Mutational analysis of a minibinder against a TGS domain-containing protein

The target is a TGS domain-containing protein from Gemmatimonadota.

Target sequence: MSEAVRIYINGKPLDVEPTATALEAVAVWDETQADAIRSGERMITDSRGIQTANDTVVHNGAIFRIVRARQTAGDDSDYDSL

Starting minibinder sequence: SVMRVVRAGERFVEKFNLPPKEGLKDMLRFLAKELRRGEDVRENLEQIRNVFEALRDEVPKYRAELERLIRMVRAAQ

Structure prediction before any mutation:
Amino acid sequence: MSEAVRIYINGKPLDVEPTATALEAVAVWDETQADAIRSGERMITDSRGIQTANDTVVHNGAIFRIVRARQTAGDDSDYDSL
Amino acid sequence: SVMRVVRAGERFVEKFNLPPKEGLKDMLRFLAKELRRGEDVRENLEQIRNVFEALRDEVPKYRAELERLIRMVRAAQ
């Protein structure tokens, strides 16, 4: 039996299936944002701003943020460019 | 003051065993970290306020405490 779990995207509550991934949850919340994440324009982070894999399975009470990703994808996080 | 929000929010979160407890606790710690770095904390404050408002709507018995927290966030904005 499915029990919806409550998550928060940018602080806004959303009820999703407990087996949903983070990207699936965003798609329920706003398909345009999901498209932006798929294209690499935006990314999903946890509540601390640490990037979360799109296929991360949600849990009850999960907090996600959708933030602007770096302009160029494919970087291997060459942090020397600070 | 934003640190007042952090301390009050942490006290609230520790009193309750609500599902977003760990995430909200992390948001508050991140808020303090960004404040120390001189970052713009307005978005983080707004998202924290959104969570407080959602919890207020979900659990009316905590309404008075959540209303106070929401007011503190607005004063810090």

All structures and outcomes described here are computational predictions, and none has been tested experimentally.

The first design introduces Asn50Ala into helix 3 of the binder, where Asn50 hydrogen bonds to the backbone of target Asn10 and lies against target Gly11 and Lys12. Predicted affinity is lower, so the starting design remains the parent sequence. Alanine keeps only the Gly11 contact, which suggests that the amide is useful for engaging the backbone of this target loop.

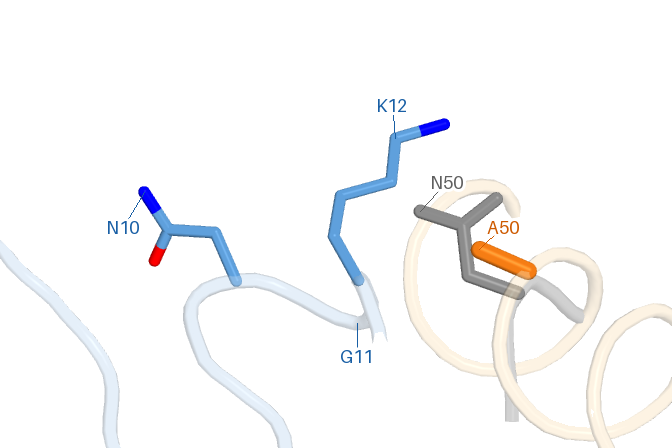
Asn50Ala beside target Asn10, Gly11 and Lys12, with the old side chain in gray, the new one in orange and target residues in blue. Only one of the repeated predictions is pictured each time, with dashes for its possible hydrogen bonds; only those that persist from model to model count as bonds in the text.

Asp26Glu/Asn50Arg/Leu55Gln changes the same asparagine along with binder Asp26, which rests against target Arg48, and binder Leu55, which grazes target Tyr8. The design underperforms the parent sequence in silico by a wide margin. It cannot be placed reliably on the target. Arginine may be too bulky, or unwelcome beside the positive target Lys12, but the three effects cannot be separated.

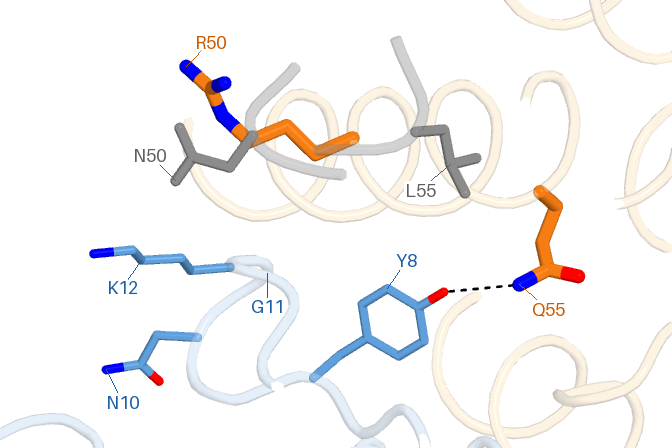
Asn50Arg and Leu55Gln with target Tyr8, Asn10, Gly11 and Lys12.

Val13Ile/Glu14Lys alters two residues in binder helix 1 that have no persistent contact with the target. Predicted affinity is higher, and this design becomes the parent sequence. Neither new side chain engages the target, so the contacts do not explain the gain.

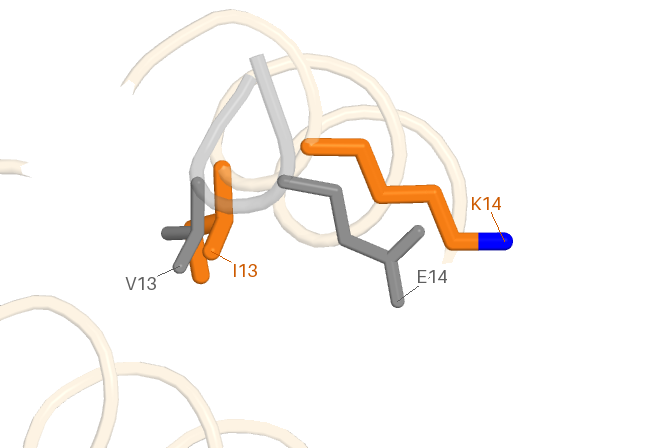
Val13Ile and Glu14Lys, with no target residue near enough to draw.

In Phe30Gln/Leu31Asn/Arg49Lys, only one of the replaced residues is in steady contact with the target: Phe30, in binder helix 2, lies against target Arg48. The design outperforms the parent sequence in silico, and all three mutations are carried forward. Gln30 keeps the Arg48 contact, Asn31 hydrogen bonds to target Arg65, and Lys49 makes no lasting contact. Binder Leu24 now meets target Tyr8 and Ile63 and binder Met27 reaches target Asn10, while binder Pro20 and Gly23 lose contacts. The new hydrogen bond or the altered packing may be responsible, though no single mutation can be credited.

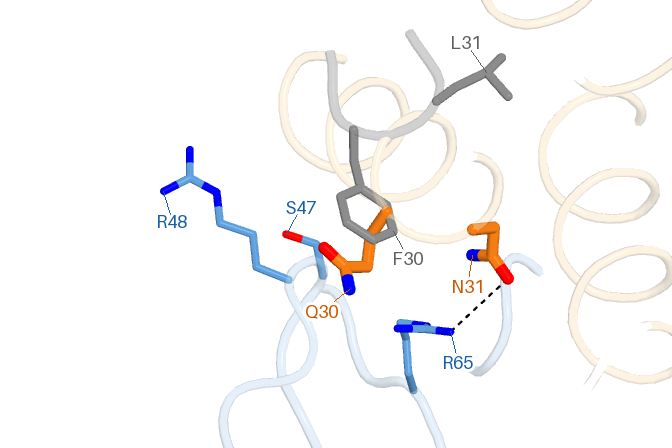
Phe30Gln and Leu31Asn with target Ser47, Arg48 and Arg65.

Val51Trp replaces a helix 3 residue that only brushes target Gly11 in the parent sequence. Predicted affinity is much lower. The tryptophan contacts target Tyr8, Gly11 and Ile63, and hydrogen bonds appear elsewhere, but binder Leu24 and Met27 lose their newly acquired contacts. The large ring probably competes with helix 2 for the same surface.

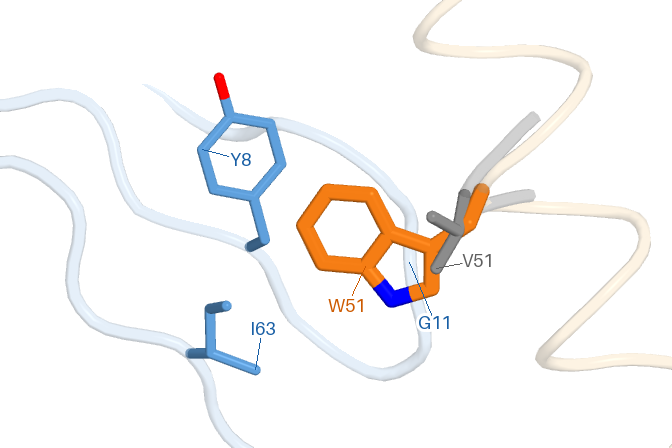
Val51Trp with target Tyr8, Gly11 and Ile63.

Asp40Thr/Glu58Lys changes two acidic binder residues. Asp40, in a loop, forms a salt bridge with target Arg68, while Glu58, in helix 3, pairs with target Arg6 and both hydrogen bonds to and lies against target Tyr8. Predicted affinity is essentially unchanged, and the parent sequence is retained. Thr40 has no steady partner and Lys58 only skims Tyr8. Both salt bridges appear dispensable, perhaps because ion pairs exposed to water often yield little net energy.

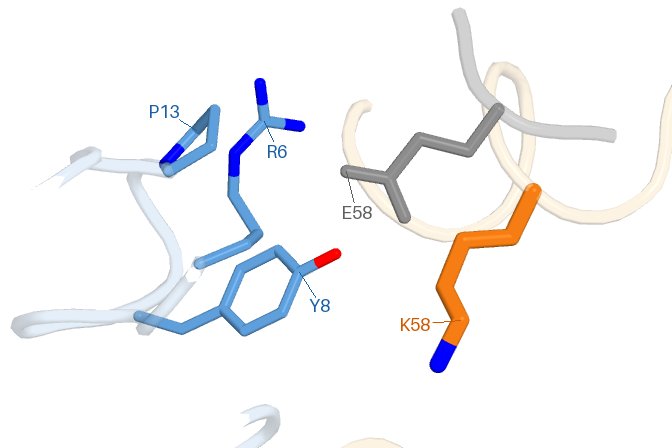
Glu58Lys with target Arg6, Tyr8 and Pro13.

Gly9Val adds a side chain at a helix 1 position that makes no lasting target contact. This design outperforms the parent sequence in silico and takes its place. Val9 also stays off the target, while a hydrogen bond to target Arg65 passes from binder Asn31 to binder Asn44. The benefit is presumably indirect, possibly through the packing of the binder's own helices.

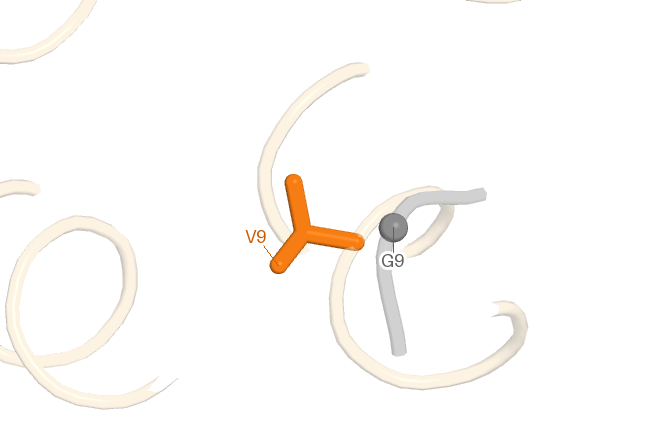
Gly9Val, with no target residue close enough to appear.

Met27Tyr falls in helix 2, where the methionine sits among target Asn10, Gly11, Ile63 and Arg65. The result is a far lower predicted affinity. Tyrosine keeps much of the packing and hydrogen bonds to Asn10 and to the backbone of Asn10 and Gly11, but binder Gln47 loses its own bond to Asn10. A flexible, nonpolar side chain may fit here better than a rigid ring whose hydroxyl competes for an existing partner.

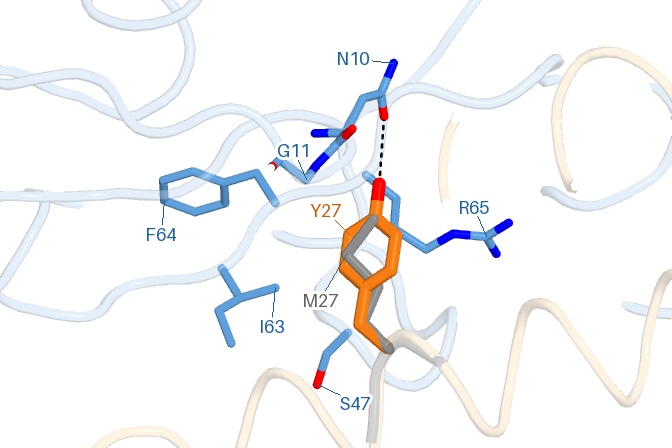
Met27Tyr with target Asn10, Gly11, Ser47, Ile63, Phe64 and Arg65.

Asp26Glu/Asn31Leu lengthens binder Asp26, now in a salt bridge with target Arg48, and restores leucine at binder position 31, where asparagine lightly touches target Arg65. In silico, the design underperforms heavily. Glu26 touches Arg48 without the salt bridge and hydrogen bonds to target Ser47, while Leu31 has no steady contact. Binder Pro19, Pro20 and Ala54 gain contacts as binder Leu24 leaves target Tyr8 and Ile63 and binder Met27 leaves target Asn10. This resembles a return toward the starting arrangement, which either mutation could cause.

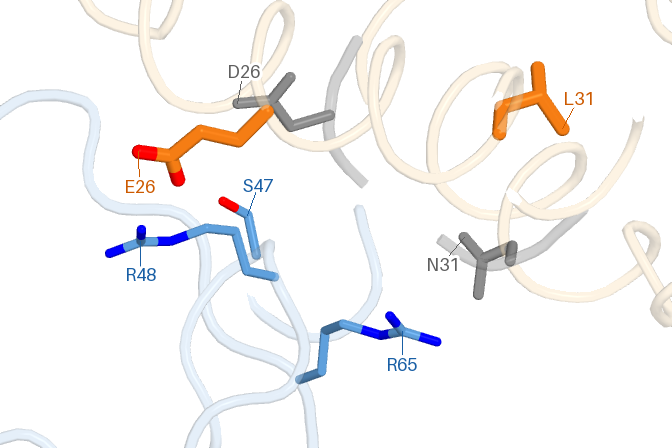
Asp26Glu and Asn31Leu with target Ser47, Arg48 and Arg65.

Glu43Asp/Asn50Asp/Ala54Phe runs along binder helix 3. Glu43 pairs with target Arg42, Asn50 bonds to the backbone of target Asn10, and Ala54 just reaches target Tyr8, Gly11 and Pro13. Predicted affinity is lower than that of the parent sequence. Asp43 keeps its salt bridge, Asp50 exchanges the backbone bond for a salt bridge with target Lys12, and Phe54 lies against Tyr8 and Pro13. Binder Gln47 gains a bond to the backbone of target Ile66, but binder Glu58 loses its contacts. The missing backbone bond at position 50 is a plausible cause, as it was with alanine.

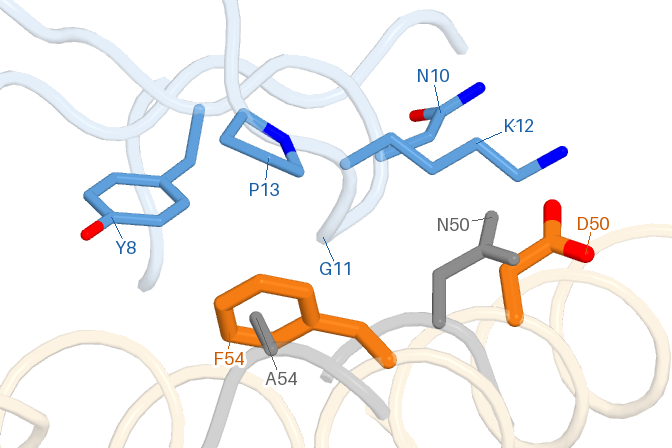
Asn50Asp and Ala54Phe with target Tyr8, Asn10, Gly11, Lys12 and Pro13.

Leu24Phe/Glu34Met/Glu58Asp changes the binder leucine that covers target Tyr8 and Ile63, together with the glutamates paired with target Arg65 and Arg6, respectively. The design strongly underperforms in silico. No dependable binding mode emerges, so crowding by phenylalanine and loss of the charge at binder position 34 remain only possible explanations.

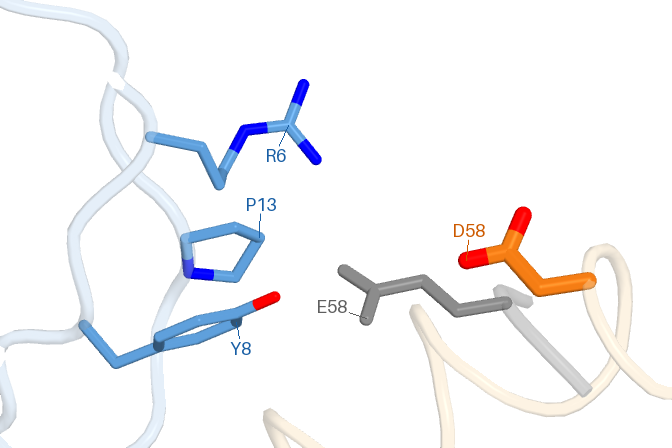
Glu58Asp, with the variant laid onto the pose of the parent sequence, beside target Arg6, Tyr8 and Pro13.

Glu34Gly/Asp40Pro/Asn50Gln replaces the binder's salt-bridge partners for target Arg65 and Arg68, as well as the asparagine bonded to the backbone of target Asn10. Predicted affinity is far lower. The position of the binder is too uncertain for contacts to be assigned. Glycine may loosen helix 2 while removing a charge, proline may constrain the loop, and glutamine may be too long for the backbone bond.

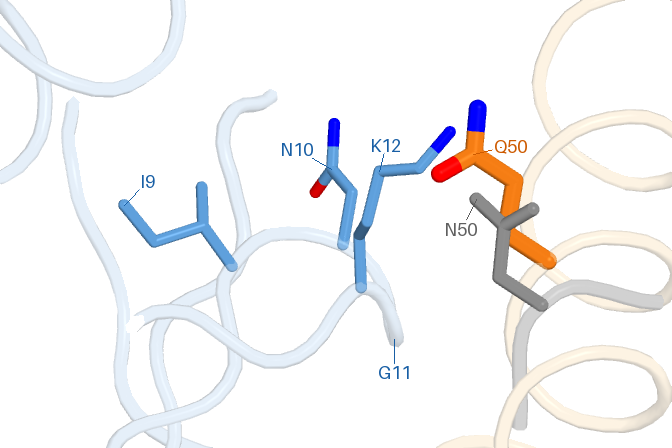
Asn50Gln with target Ile9, Asn10, Gly11 and Lys12.

Glu34Arg is a single mutation of the helix 2 glutamate that pairs with target Arg65. It underperforms the parent sequence in silico by a large margin. The new arginine puts a positive charge close to Arg65, which also loses its hydrogen bond with binder Asn44. Replacing attraction with repulsion is the likely cause, and a need for the acid would fit both earlier designs that remove it.

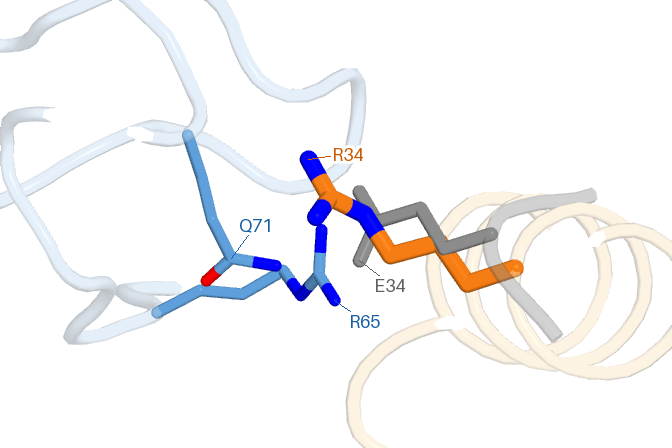
Glu34Arg with target Arg65 and Gln71.

In Lys21Arg/Asn31Gln/Glu58Ile, binder Lys21 and Asn31 make glancing contacts with target Tyr8 and Arg65, respectively, and binder Glu58 engages target Arg6 and Tyr8. The design has a much lower predicted affinity. Arg21 has no steady contact, Gln31 still grazes Arg65, and Ile58 only brushes Tyr8. Because Asp40Thr/Glu58Lys gives up the same Glu58 interactions without evident cost, the contacts do not readily explain this drop.

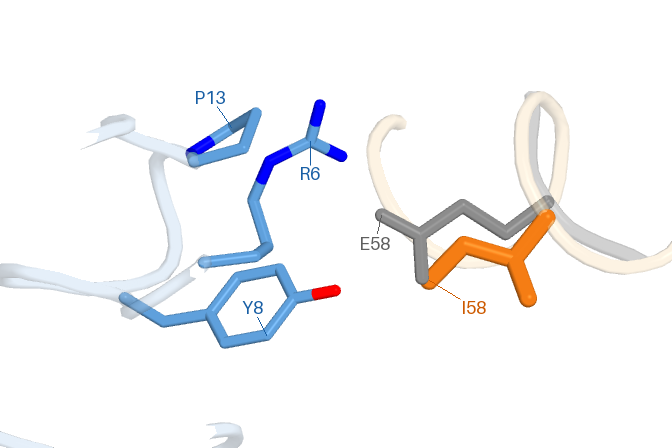
Glu58Ile with target Arg6, Tyr8 and Pro13.

Leu66Ile lies in binder helix 4, at a position with no regular target contact. The design performs about as well as the parent sequence in silico and is not carried forward. Isoleucine likewise stays off the target, and the binder appears to tolerate the change in branching.

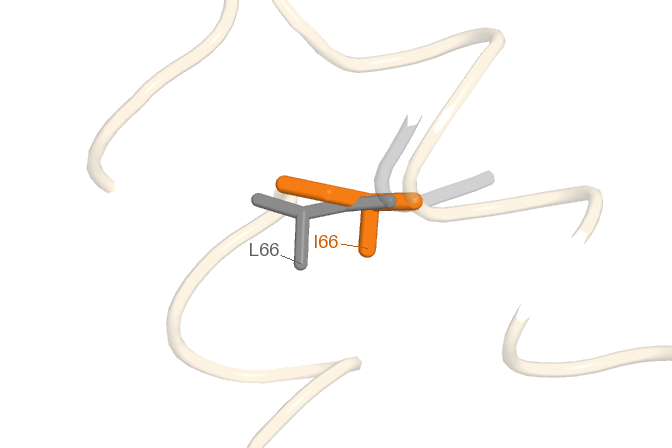
Leu66Ile, with no target residue within drawing range.

Ile13Leu/Ala64Arg changes residues in binder helices 1 and 4, neither of which steadily touches the target. Predicted affinity is sharply lower. The new side chains do not engage the target either, yet binder Leu24 loses target Tyr8, binder Met27 loses target Asn10 and Gly11, and binder Pro19, Pro20 and Ala54 gain contacts. The shift resembles that of Asp26Glu/Asn31Leu and suggests that a change within the binder can reposition helix 2.

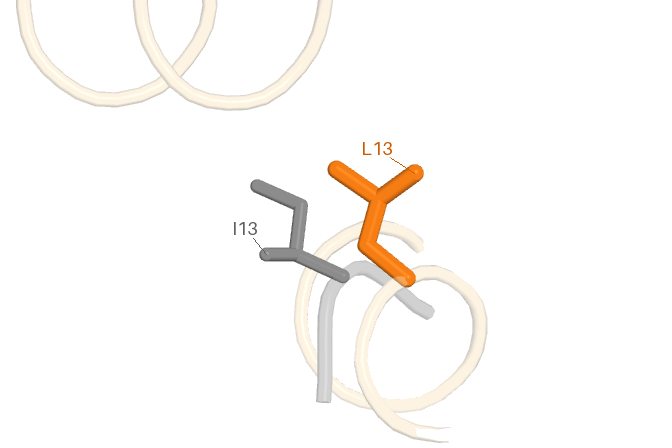
Ile13Leu, with the old binder laid onto the new pose and no target residue near enough to draw.

Leu24Arg/Glu43Leu replaces the binder leucine on target Tyr8 and Ile63 and the glutamate paired with target Arg42. Predicted affinity stays about the same, and the parent sequence is kept. Arg24 preserves both packing contacts and adds a hydrogen bond to Tyr8, while Leu43 meets target Val67. Binder Met27 trades target Gly11 for Ser47, and binder Glu58 loses its salt bridge. The aliphatic stem of arginine may stand in for leucine, although gains and losses could also cancel.

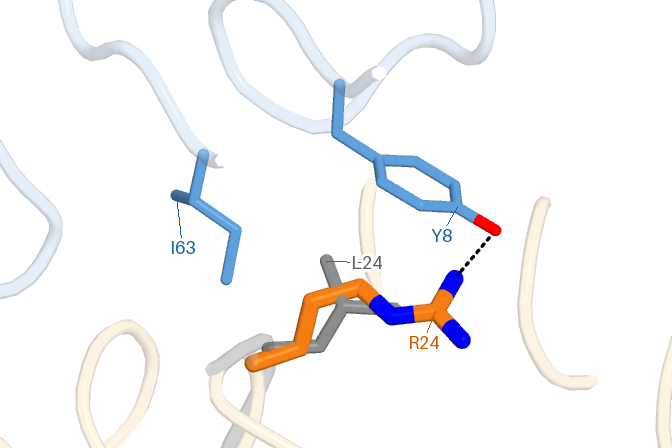
Leu24Arg with target Tyr8 and Ile63.

The best design overall is Gly9Val/Val13Ile/Glu14Lys/Phe30Gln/Leu31Asn/Arg49Lys. Its interface is modelled with confidence, and its predicted affinity is far higher than that of the starting design.

Final sequence: SVMRVVRAVERFIKKFNLPPKEGLKDMLRQNAKELRRGEDVRENLEQIKNVFEALRDEVPKYRAELERLIRMVRAAQ

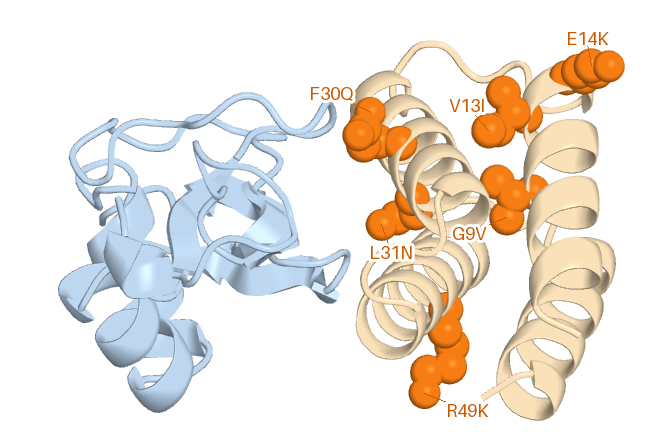
The whole final complex, with the target in pale blue, the binder in pale orange and side chains that differ from the start as orange spheres.

The predictions favor a binder that presents helices 2 and 3 to this arginine-rich surface, with moderately sized side chains at the center. Binder position 27 suits a flexible methionine against target Asn10, Gly11, Ile63 and Arg65. Binder position 24 suits a side chain that can cover target Tyr8 and Ile63, as leucine and arginine both do. Among the binder's acids, the evidence is strongest for Glu34 opposite target Arg65. Aspartate also appears preferable at binder position 26, opposite target Arg48, although it is never changed alone. The binder amides Asn44, Gln47 and Asn50 supply hydrogen bonds to target Arg65 and Asn10, and every design that replaces Asn50 underperforms in silico. By contrast, the salt bridges from binder positions 40, 43 and 58 are each lost in some design without a net predicted cost.

The predictions disfavor tyrosine at binder position 27, tryptophan at 51 and a positive charge at 34, and the two aromatic mutations show that added contacts need not raise predicted affinity. They favor keeping binder Gln30, Asn31 and Lys49 as a set, along with Val9, Ile13 and Lys14 in helix 1, which seem to matter without touching the target.